The starting design was an 83-residue minibinder with four helices, set against a largely helical surface of tetratricopeptide repeat protein 38 from Clupeocephala. The target sequence may represent just one domain of that protein.

Target: MIASSFRDCQAWKDEALPLSTSSNEASKLYDAILTQYVKWRNDETLGGIEGCISAIQTADPNFVMGHVISTGLELVATTSSPRLDERLASAVRRTVELASSQDISPREKLHVRAVELFSHGNCWFIFHALC

Starting binder: GLLAALYLLAFILVERNMGGSPESILEFFKELVKVIEKYKDDDDDDEEIEKFMKVILKKFKNKNDFDDEEKKNFKKILKKFAN

Folding the sequences together gives this model.
Amino acid sequence: MIASSFRDCQAWKDEALPLSTSSNEASKLYDAILTQYVKWRNDETLGGIEGCISAIQTADPNFVMGHVISTGLELVATTSSPRLDERLASAVRRTVELASSQDISPREKLHVRAVELFSHGNCWFIFHALC
Amino acid sequence: GLLAALYLLAFILVERNMGGSPESILEFFKELVKVIEKYKDDDDDDEEIEKFMKVILKKFKNKNDFDDEEKKNFKKILKKFAN
């Protein structure tokens, strides 16, 4: 069970930052990732940031911001390895596809667009996949 | 690169509710996307990065609840990815 101090779906909504998920677990895990990164510390009881990313996919595999944070962290961390570039391009494409298939908030749409722009090493493929 | 670090930092600031009203948060993020568009090329421009940091700090000045440790980690993130 993730700690009660992390924001569930209603807590996010109360702050005018709604998350496009009905899973309280996914919402809390997303918050836990942000907290661990700001503190520059993995919480081993949560499996670290990587454990929280995996748990979000179990809790709600269609949660757009779960894919955004996962892909975004890979974008920040990755070097230009060809194999990682292919996995990263696929992750970006998956994120965009999920976002297109759901009615998500304007804030969430902007995050997805930022991820697309940031991944632009092969942006022609990404723009083609969107069209 | 450095642009990646700036994106992550701004991402965290927005999602930690540092912007106040929903309209202010949305406007801030629209500006962030415009900055990313301008610096999407492989451009090592420290002056533009400083301009971006000033925009971030100005937008969240009234919500600057970062304690000293969080501010230190913020700078570590920038330094780690600045190289």

All structures and binding effects described here were computed, and none was measured.

The binder's first helix lay across the site, with Leu3, Ala4, Tyr7, Leu8, Phe11 and Ile12 facing mostly hydrophobic target residues. Its Glu15 formed hydrogen bonds to target Tyr30 and His111 and a salt bridge to target Arg107. The second helix ran along the target helix bearing Leu110 and Leu117, while the fourth met the target around Val38 and Trp40.

Step 1 introduced L8I/I12V, and predicted binding was about the same. In the first helix, Ile8 touched target Tyr37 and Val76, as leucine had. The shorter Val12 kept target Val38 but lost Tyr37, and binder Phe66 also came against Val38. These modest exchanges of aliphatic side chains appeared to be tolerated together, and the starting design remained the current lead.

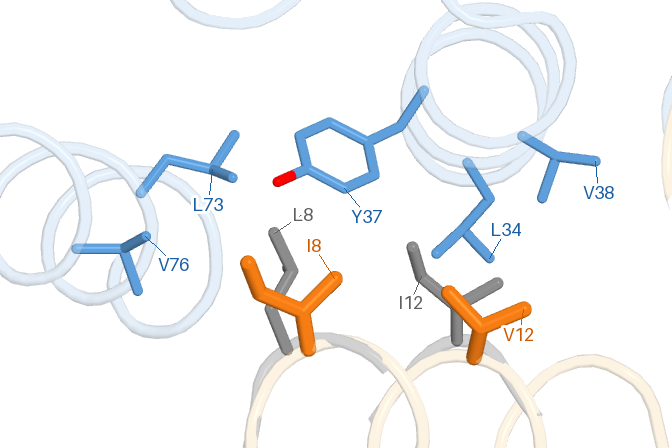
L8I/I12V, with old side chains in gray, new ones in orange, and target Leu34, Tyr37, Val38, Leu73 and Val76 in blue. The close-ups each come from a single predicted structure, whose polar contacts are dashed; some don't hold up in repeat predictions, and the text doesn't count them.

Step 2, A4L/F29L, was predicted to bind better. Leu4 met the same target residues as alanine, Val76 and Phe118, but offered them more hydrocarbon to bury. In the second helix, Leu29 kept target Leu110 and traded His111 for Arg107. Binder Glu69 also gained a salt bridge to target Arg41. Fuller packing at position 4 was a plausible cause, but neither change was tested alone. Both were carried forward.

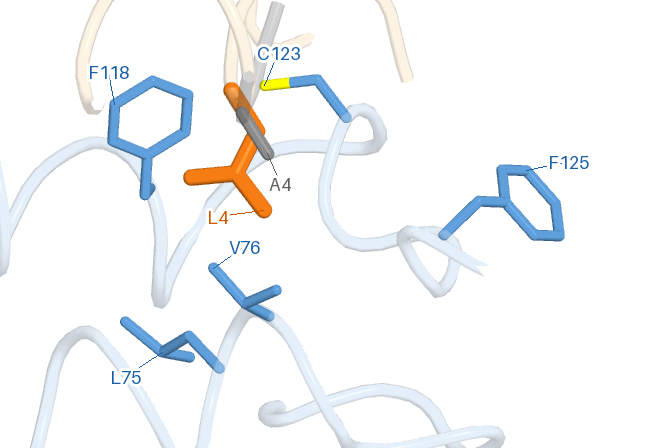
A4L beside target Leu75, Val76 and Phe118.

With L8M in step 3, predicted affinity rose sharply. In the current lead, binder Leu8 had only grazed target Tyr37, whereas Met8 settled against Gly72, Leu73 and Val76. Its neighbors gained contacts too, binder Leu4 with target Leu75 and binder Ile12 with target Leu34. A glycine leaves a hollow on a helix surface, and the long, flexible methionine probably reached space that branched leucine and isoleucine could not. Met8 was kept.

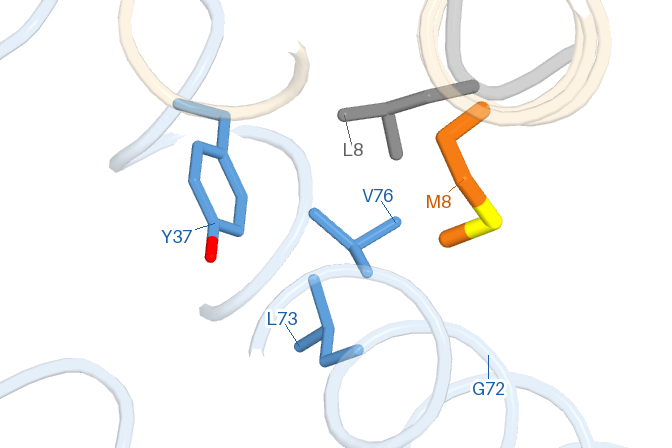
L8M among target Tyr37, Gly72, Leu73 and Val76.

Step 4 tried M18P, and predicted binding was much weaker. In the loop after the first helix, Met18 had lightly brushed target Val38, while Pro18 lay against target Leu17. The adjacent binder Asn17 lost its hydrogen bond to target Glu15, and binder Phe11 lost contact with target Tyr30. Proline restricts the backbone and may have forced the loop into a less suitable shape. The change was dropped.

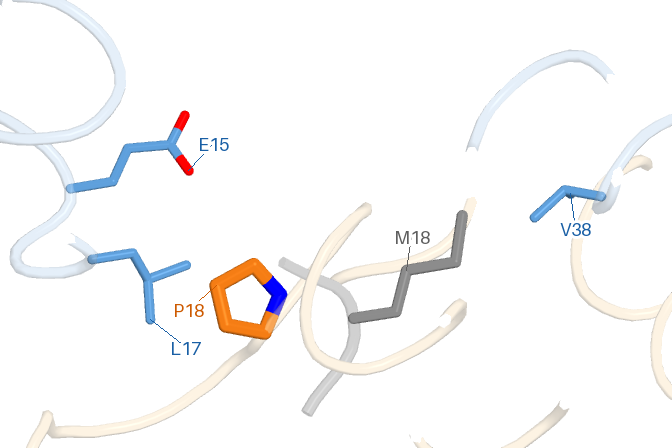
M18P with target Glu15, Leu17 and Val38.

In step 5, F11W was expected to reduce affinity. Binder Phe11 had occupied a pocket lined by target Tyr30, Met65, Val68, Ile69 and His111. Tryptophan added a hydrogen bond to Tyr30 and reached Leu34 and Tyr37, but gave up Met65 and Val68. Binder Met8 also came away from target Gly72 and Leu73. The larger ring seemingly disturbed more packing than its hydrogen bond could repay, and Phe11 stayed.

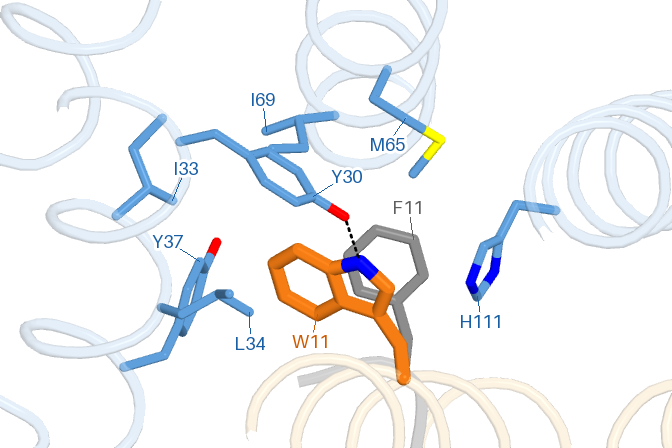
F11W surrounded by target Tyr30, Leu34, Tyr37, Met65, Ile69 and His111.

Step 6, K51E, was predicted to stabilize the complex. Neither residue at this third-helix position made lasting contact with the target. Elsewhere, binder Met18 settled onto target Val38, and binder Arg16 came near the similarly charged target Lys39. These contacts did not clearly explain the gain, though a charge reversal could act through the binder's fold or longer-range electrostatics. This design became the current lead.

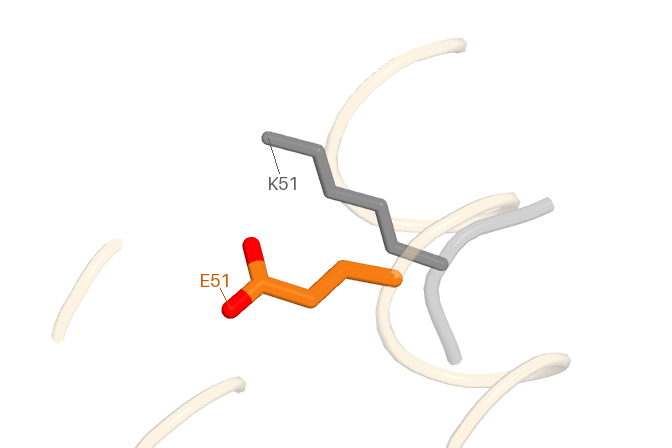
K51E, with no target residue near enough to be shown.

Step 7 combined I12F/R16K, and predicted affinity fell steeply. Both positions lay in the first helix. Phe12 touched target Leu34 and Tyr37, as isoleucine had. Lys16 kept arginine's hydrogen bond to target Thr35 and gained a salt bridge to Asp31, but lost packing against Thr35 and Val38 and approached the positive Arg7. Binder Ile77 also lost target Tyr37. This step alone could not apportion the loss, and the pair was discarded.

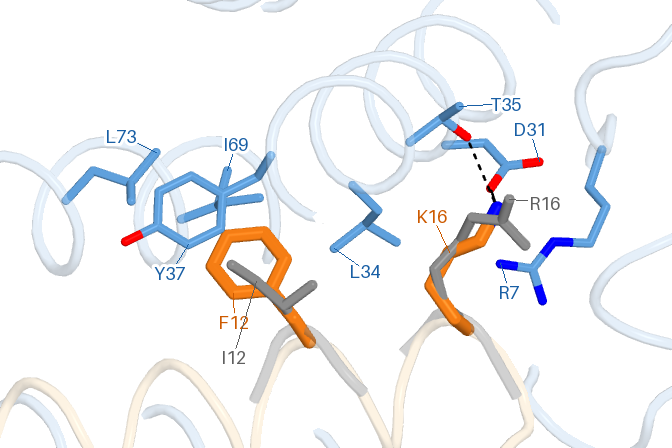
I12F/R16K near target Arg7, Asp31, Leu34, Thr35 and Tyr37.

Step 8 made R16K alone, leaving predicted affinity essentially unchanged. Lys16 again paired with target Asp31 and hydrogen-bonded to Thr35, this time retaining both Leu34 and Val38. It exchanged one positive neighbor on the target, Lys39, for another, Arg7, which may have limited the value of the salt bridge. Arg16 was retained, and the result pointed toward Phe12 as the cause of the previous loss.

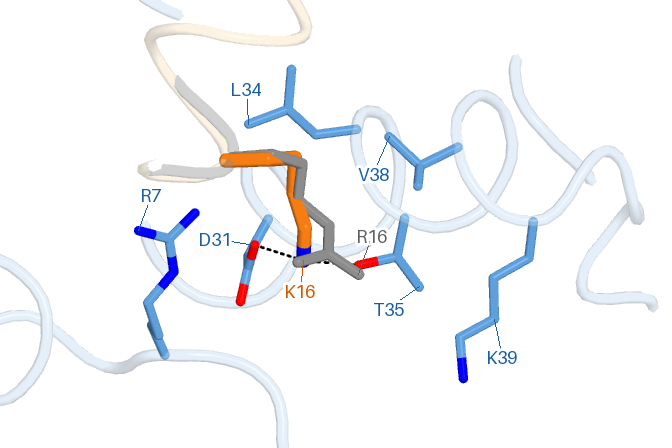
R16K with target Arg7, Asp31, Leu34, Thr35, Val38 and Lys39.

The step 9 variant, K40Q/N73Y, was predicted to bind far worse. Binder loop position 40 only skimmed the target with either side chain. In the fourth helix, Asn73 had hydrogen-bonded to the backbone of target Val38, whereas Tyr73 rested against Val38 and Trp40 without that bond. Losing a well-placed polar contact was a likely cost, although the two changes were never separated. Neither was kept.

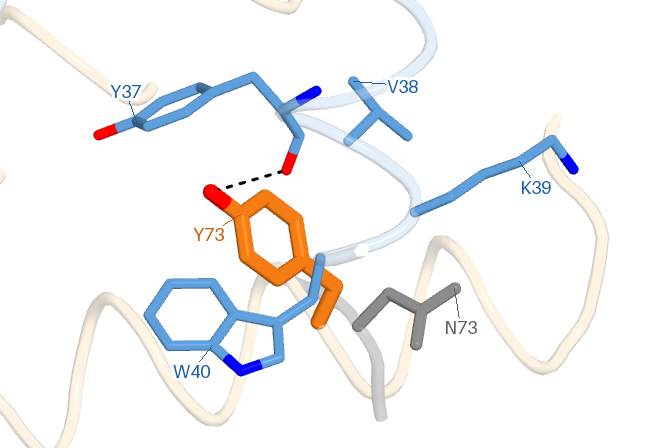
N73Y beside target Tyr37, Val38, Lys39 and Trp40.

In step 10, I12F alone was predicted to destabilize the complex greatly. The ring kept target Leu34 and Tyr37 and extended to Ile69 and Leu73. However, binder Arg16, Met18 and Phe81 lost their packing against target Thr35, Val38 and Tyr37, respectively. Phenylalanine probably crowded the surrounding interface, showing how a residue can gain contacts at the expense of the whole design. Ile12 stayed.

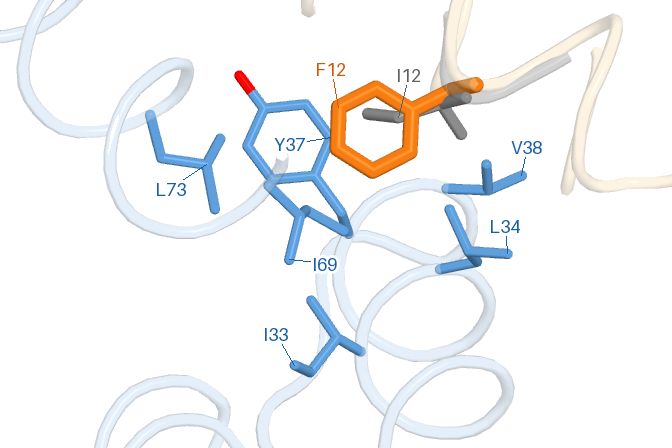
I12F among target Leu34, Tyr37, Ile69 and Leu73.

Step 11, P22A, made little difference to predicted binding. Early in the second helix, alanine touched target Ala16 just as proline had. Binder Ile25 gained target Leu17 while binder Leu26 lost target Leu110, perhaps an even trade. The proline ring appeared dispensable, but the current lead was not replaced.

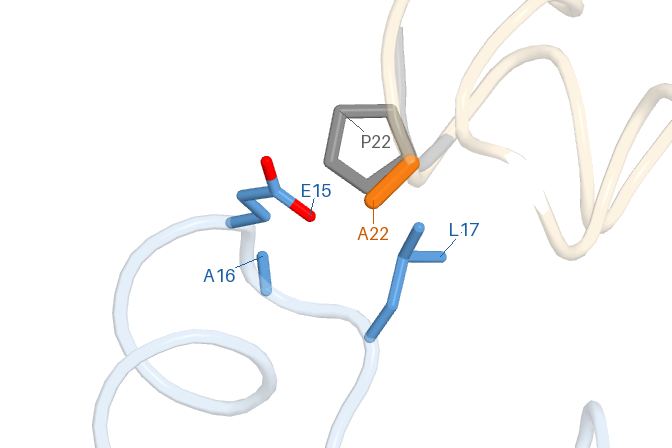
P22A next to target Glu15, Ala16 and Leu17.

Predicted binding became much weaker with L29V/F60L in step 12. Val29 preserved leucine's contacts with target Leu110 and His111, although binder Leu26 lost Leu110. Position 60, in the third helix, had no persistent target contact before or after. The interface explained little, since the same Leu26 contact had been lost harmlessly in step 11. Valine's lower helix propensity or the removal of the Phe60 ring might have weakened the binder's fold. Both changes were rejected.

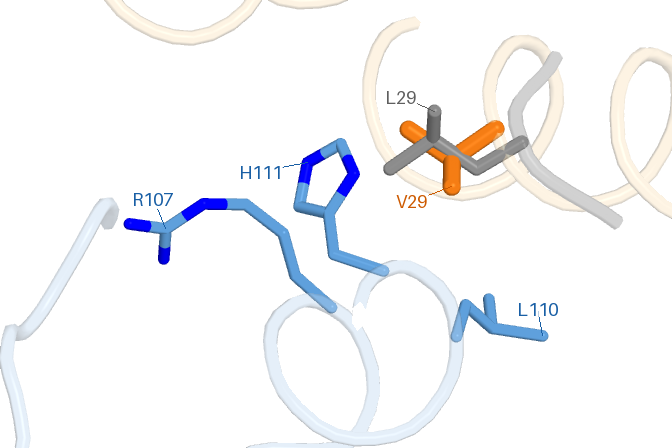
L29V facing target Arg107, Leu110 and His111.

Step 13, E70D, was expected to reduce affinity substantially. In the current lead, Glu70 of the fourth helix had no stable target contact, and Asp70 only brushed target Val38. The clearer difference lay at binder Arg16, which lost its hydrogen bond and packing with target Thr35. The effect may therefore have been indirect, possibly because aspartate suits helices less well than glutamate. Glu70 remained.

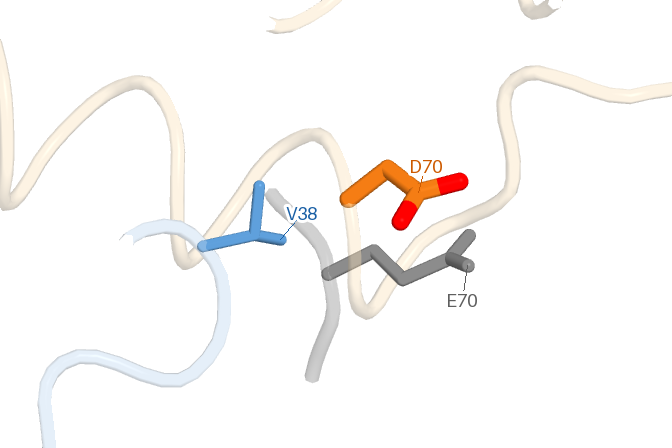
E70D with target Val38.

After I36K in step 14, predicted affinity fell sharply. Ile36, in the second helix, had rested on target Leu117 and Phe118. Lysine made no lasting contact, and the whole binder shifted, separating its Phe11 from target Tyr30 and its Pro22 from target Ala16. The cost of placing a charge against a hydrophobic patch offered a reasonable explanation. The change was not adopted.

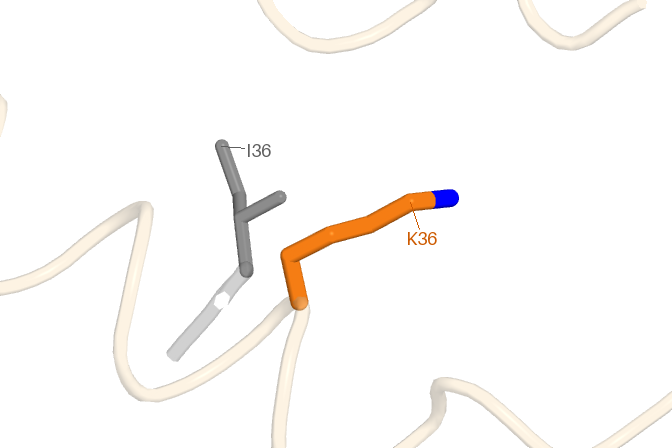
I36K, with the earlier binder overlaid on the new pose and no target residue close enough to draw.

Step 15 paired R16K/D41K and was predicted to bind about as well as the current lead. Lys16 behaved as in step 8, bridging to target Asp31 while lying near target Arg7. Binder loop position 41 formed no steady contact as either aspartate or lysine. Because R16K alone had been neutral, the charge reversal seemed to matter little. Neither change was carried forward.

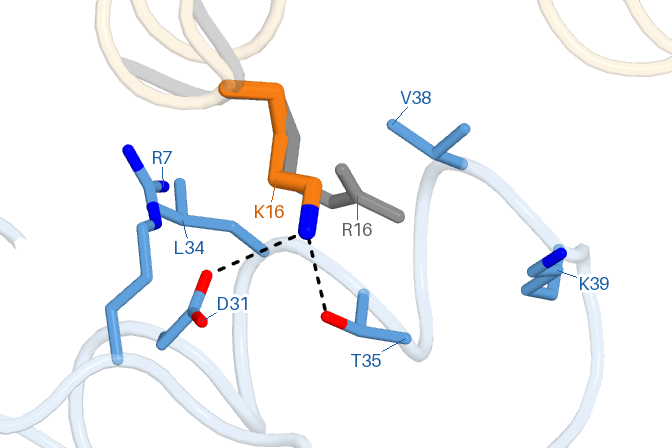
R16K among target Arg7, Asp31, Leu34, Thr35, Val38 and Lys39.

In step 16, D41N weakened predicted binding. Like aspartate, Asn41 had no consistent partner on the target. Binder Met18 lost target Val38, and binder Arg16 approached target Arg7, but similar shifts had accompanied neutral steps. Loss of the negative charge was also an insufficient explanation, since lysine had been tolerated here. The cause remained unclear, and Asp41 stayed.

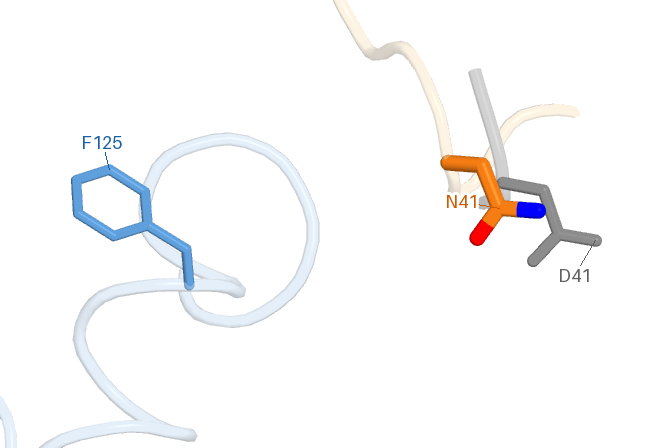
D41N with target Phe125.

Step 17, K30I, was predicted to bind much worse. Lys30 in the second helix had lain against target Leu110, which isoleucine scarcely reached. Binder Arg16 and Met18 also lost packing with target Thr35 and Val38, respectively. Lysine's long hydrocarbon stem can cover a hydrophobic residue while its charge stays in water, a role that the shorter, branched isoleucine apparently could not fill. Lys30 was retained.

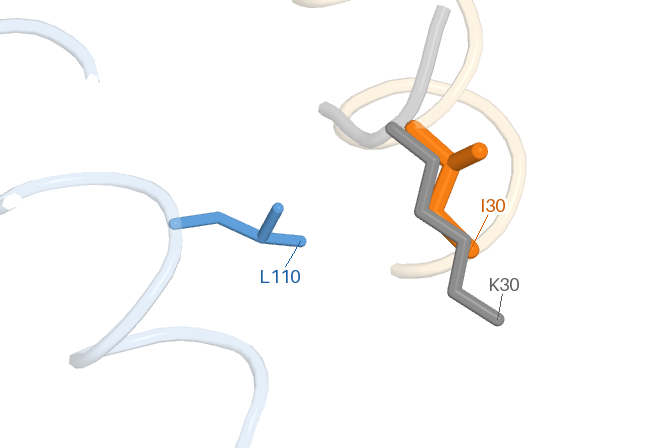
K30I beside target Leu110.

With I36G in step 18, predicted affinity fell. Glycine left only a glancing contact with target Leu117 and Phe118, where isoleucine had packed, and it may also have loosened the second helix. The loss was smaller than with lysine, suggesting that leaving this patch uncovered cost less than presenting it with a charge. Ile36 was kept.

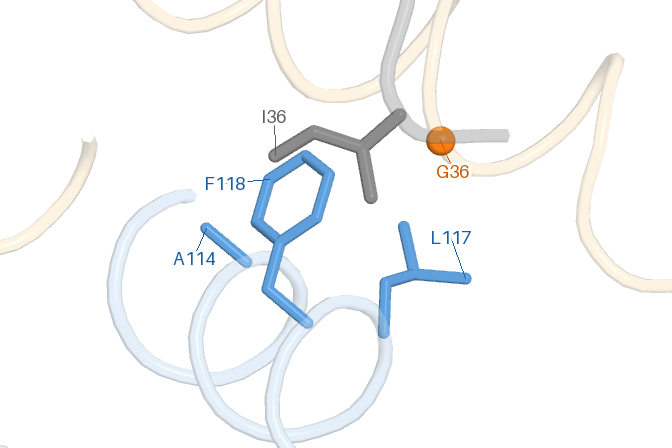
I36G opposite target Ala114, Leu117 and Phe118.

The best design overall was the one from step 6, carrying A4L/L8M/F29L/K51E. It was predicted to bind far better than the starting design, and its interface was modelled with confidence.

Final binder: GLLLALYMLAFILVERNMGGSPESILEFLKELVKVIEKYKDDDDDDEEIEEFMKVILKKFKNKNDFDDEEKKNFKKILKKFAN

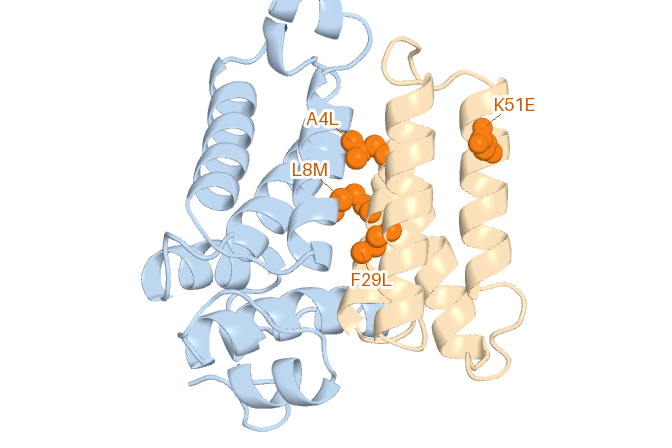
The final complex, with the target in pale blue, the binder in pale orange and the side chains of A4L/L8M/F29L/K51E as orange spheres.

For this target, the predictions favored a first helix with closely fitted hydrophobic side chains: flexible methionine at position 8 against target Gly72, Leu73 and Val76, phenylalanine at 11 in the pocket by target Met65 and Val68, and a modest aliphatic residue at 12. Leucines at binder positions 4 and 29 were favored as a pair. The second helix did best with lysine at 30 over target Leu110 and isoleucine at 36 on target Leu117 and Phe118. Binder Glu15, Asn17 and Asn73 supplied hydrogen bonds around this core, along with either arginine or lysine at 16, while binder Ile77 and Phe81 added packing near target Tyr37.

The predictions disfavored larger rings at binder positions 11 and 12, proline at 18, isoleucine at 30, and lysine or glycine at 36. They also preferred glutamate at 51 and 70 and disfavored asparagine at 41, so even positions without steady target contacts could not be treated as free to change.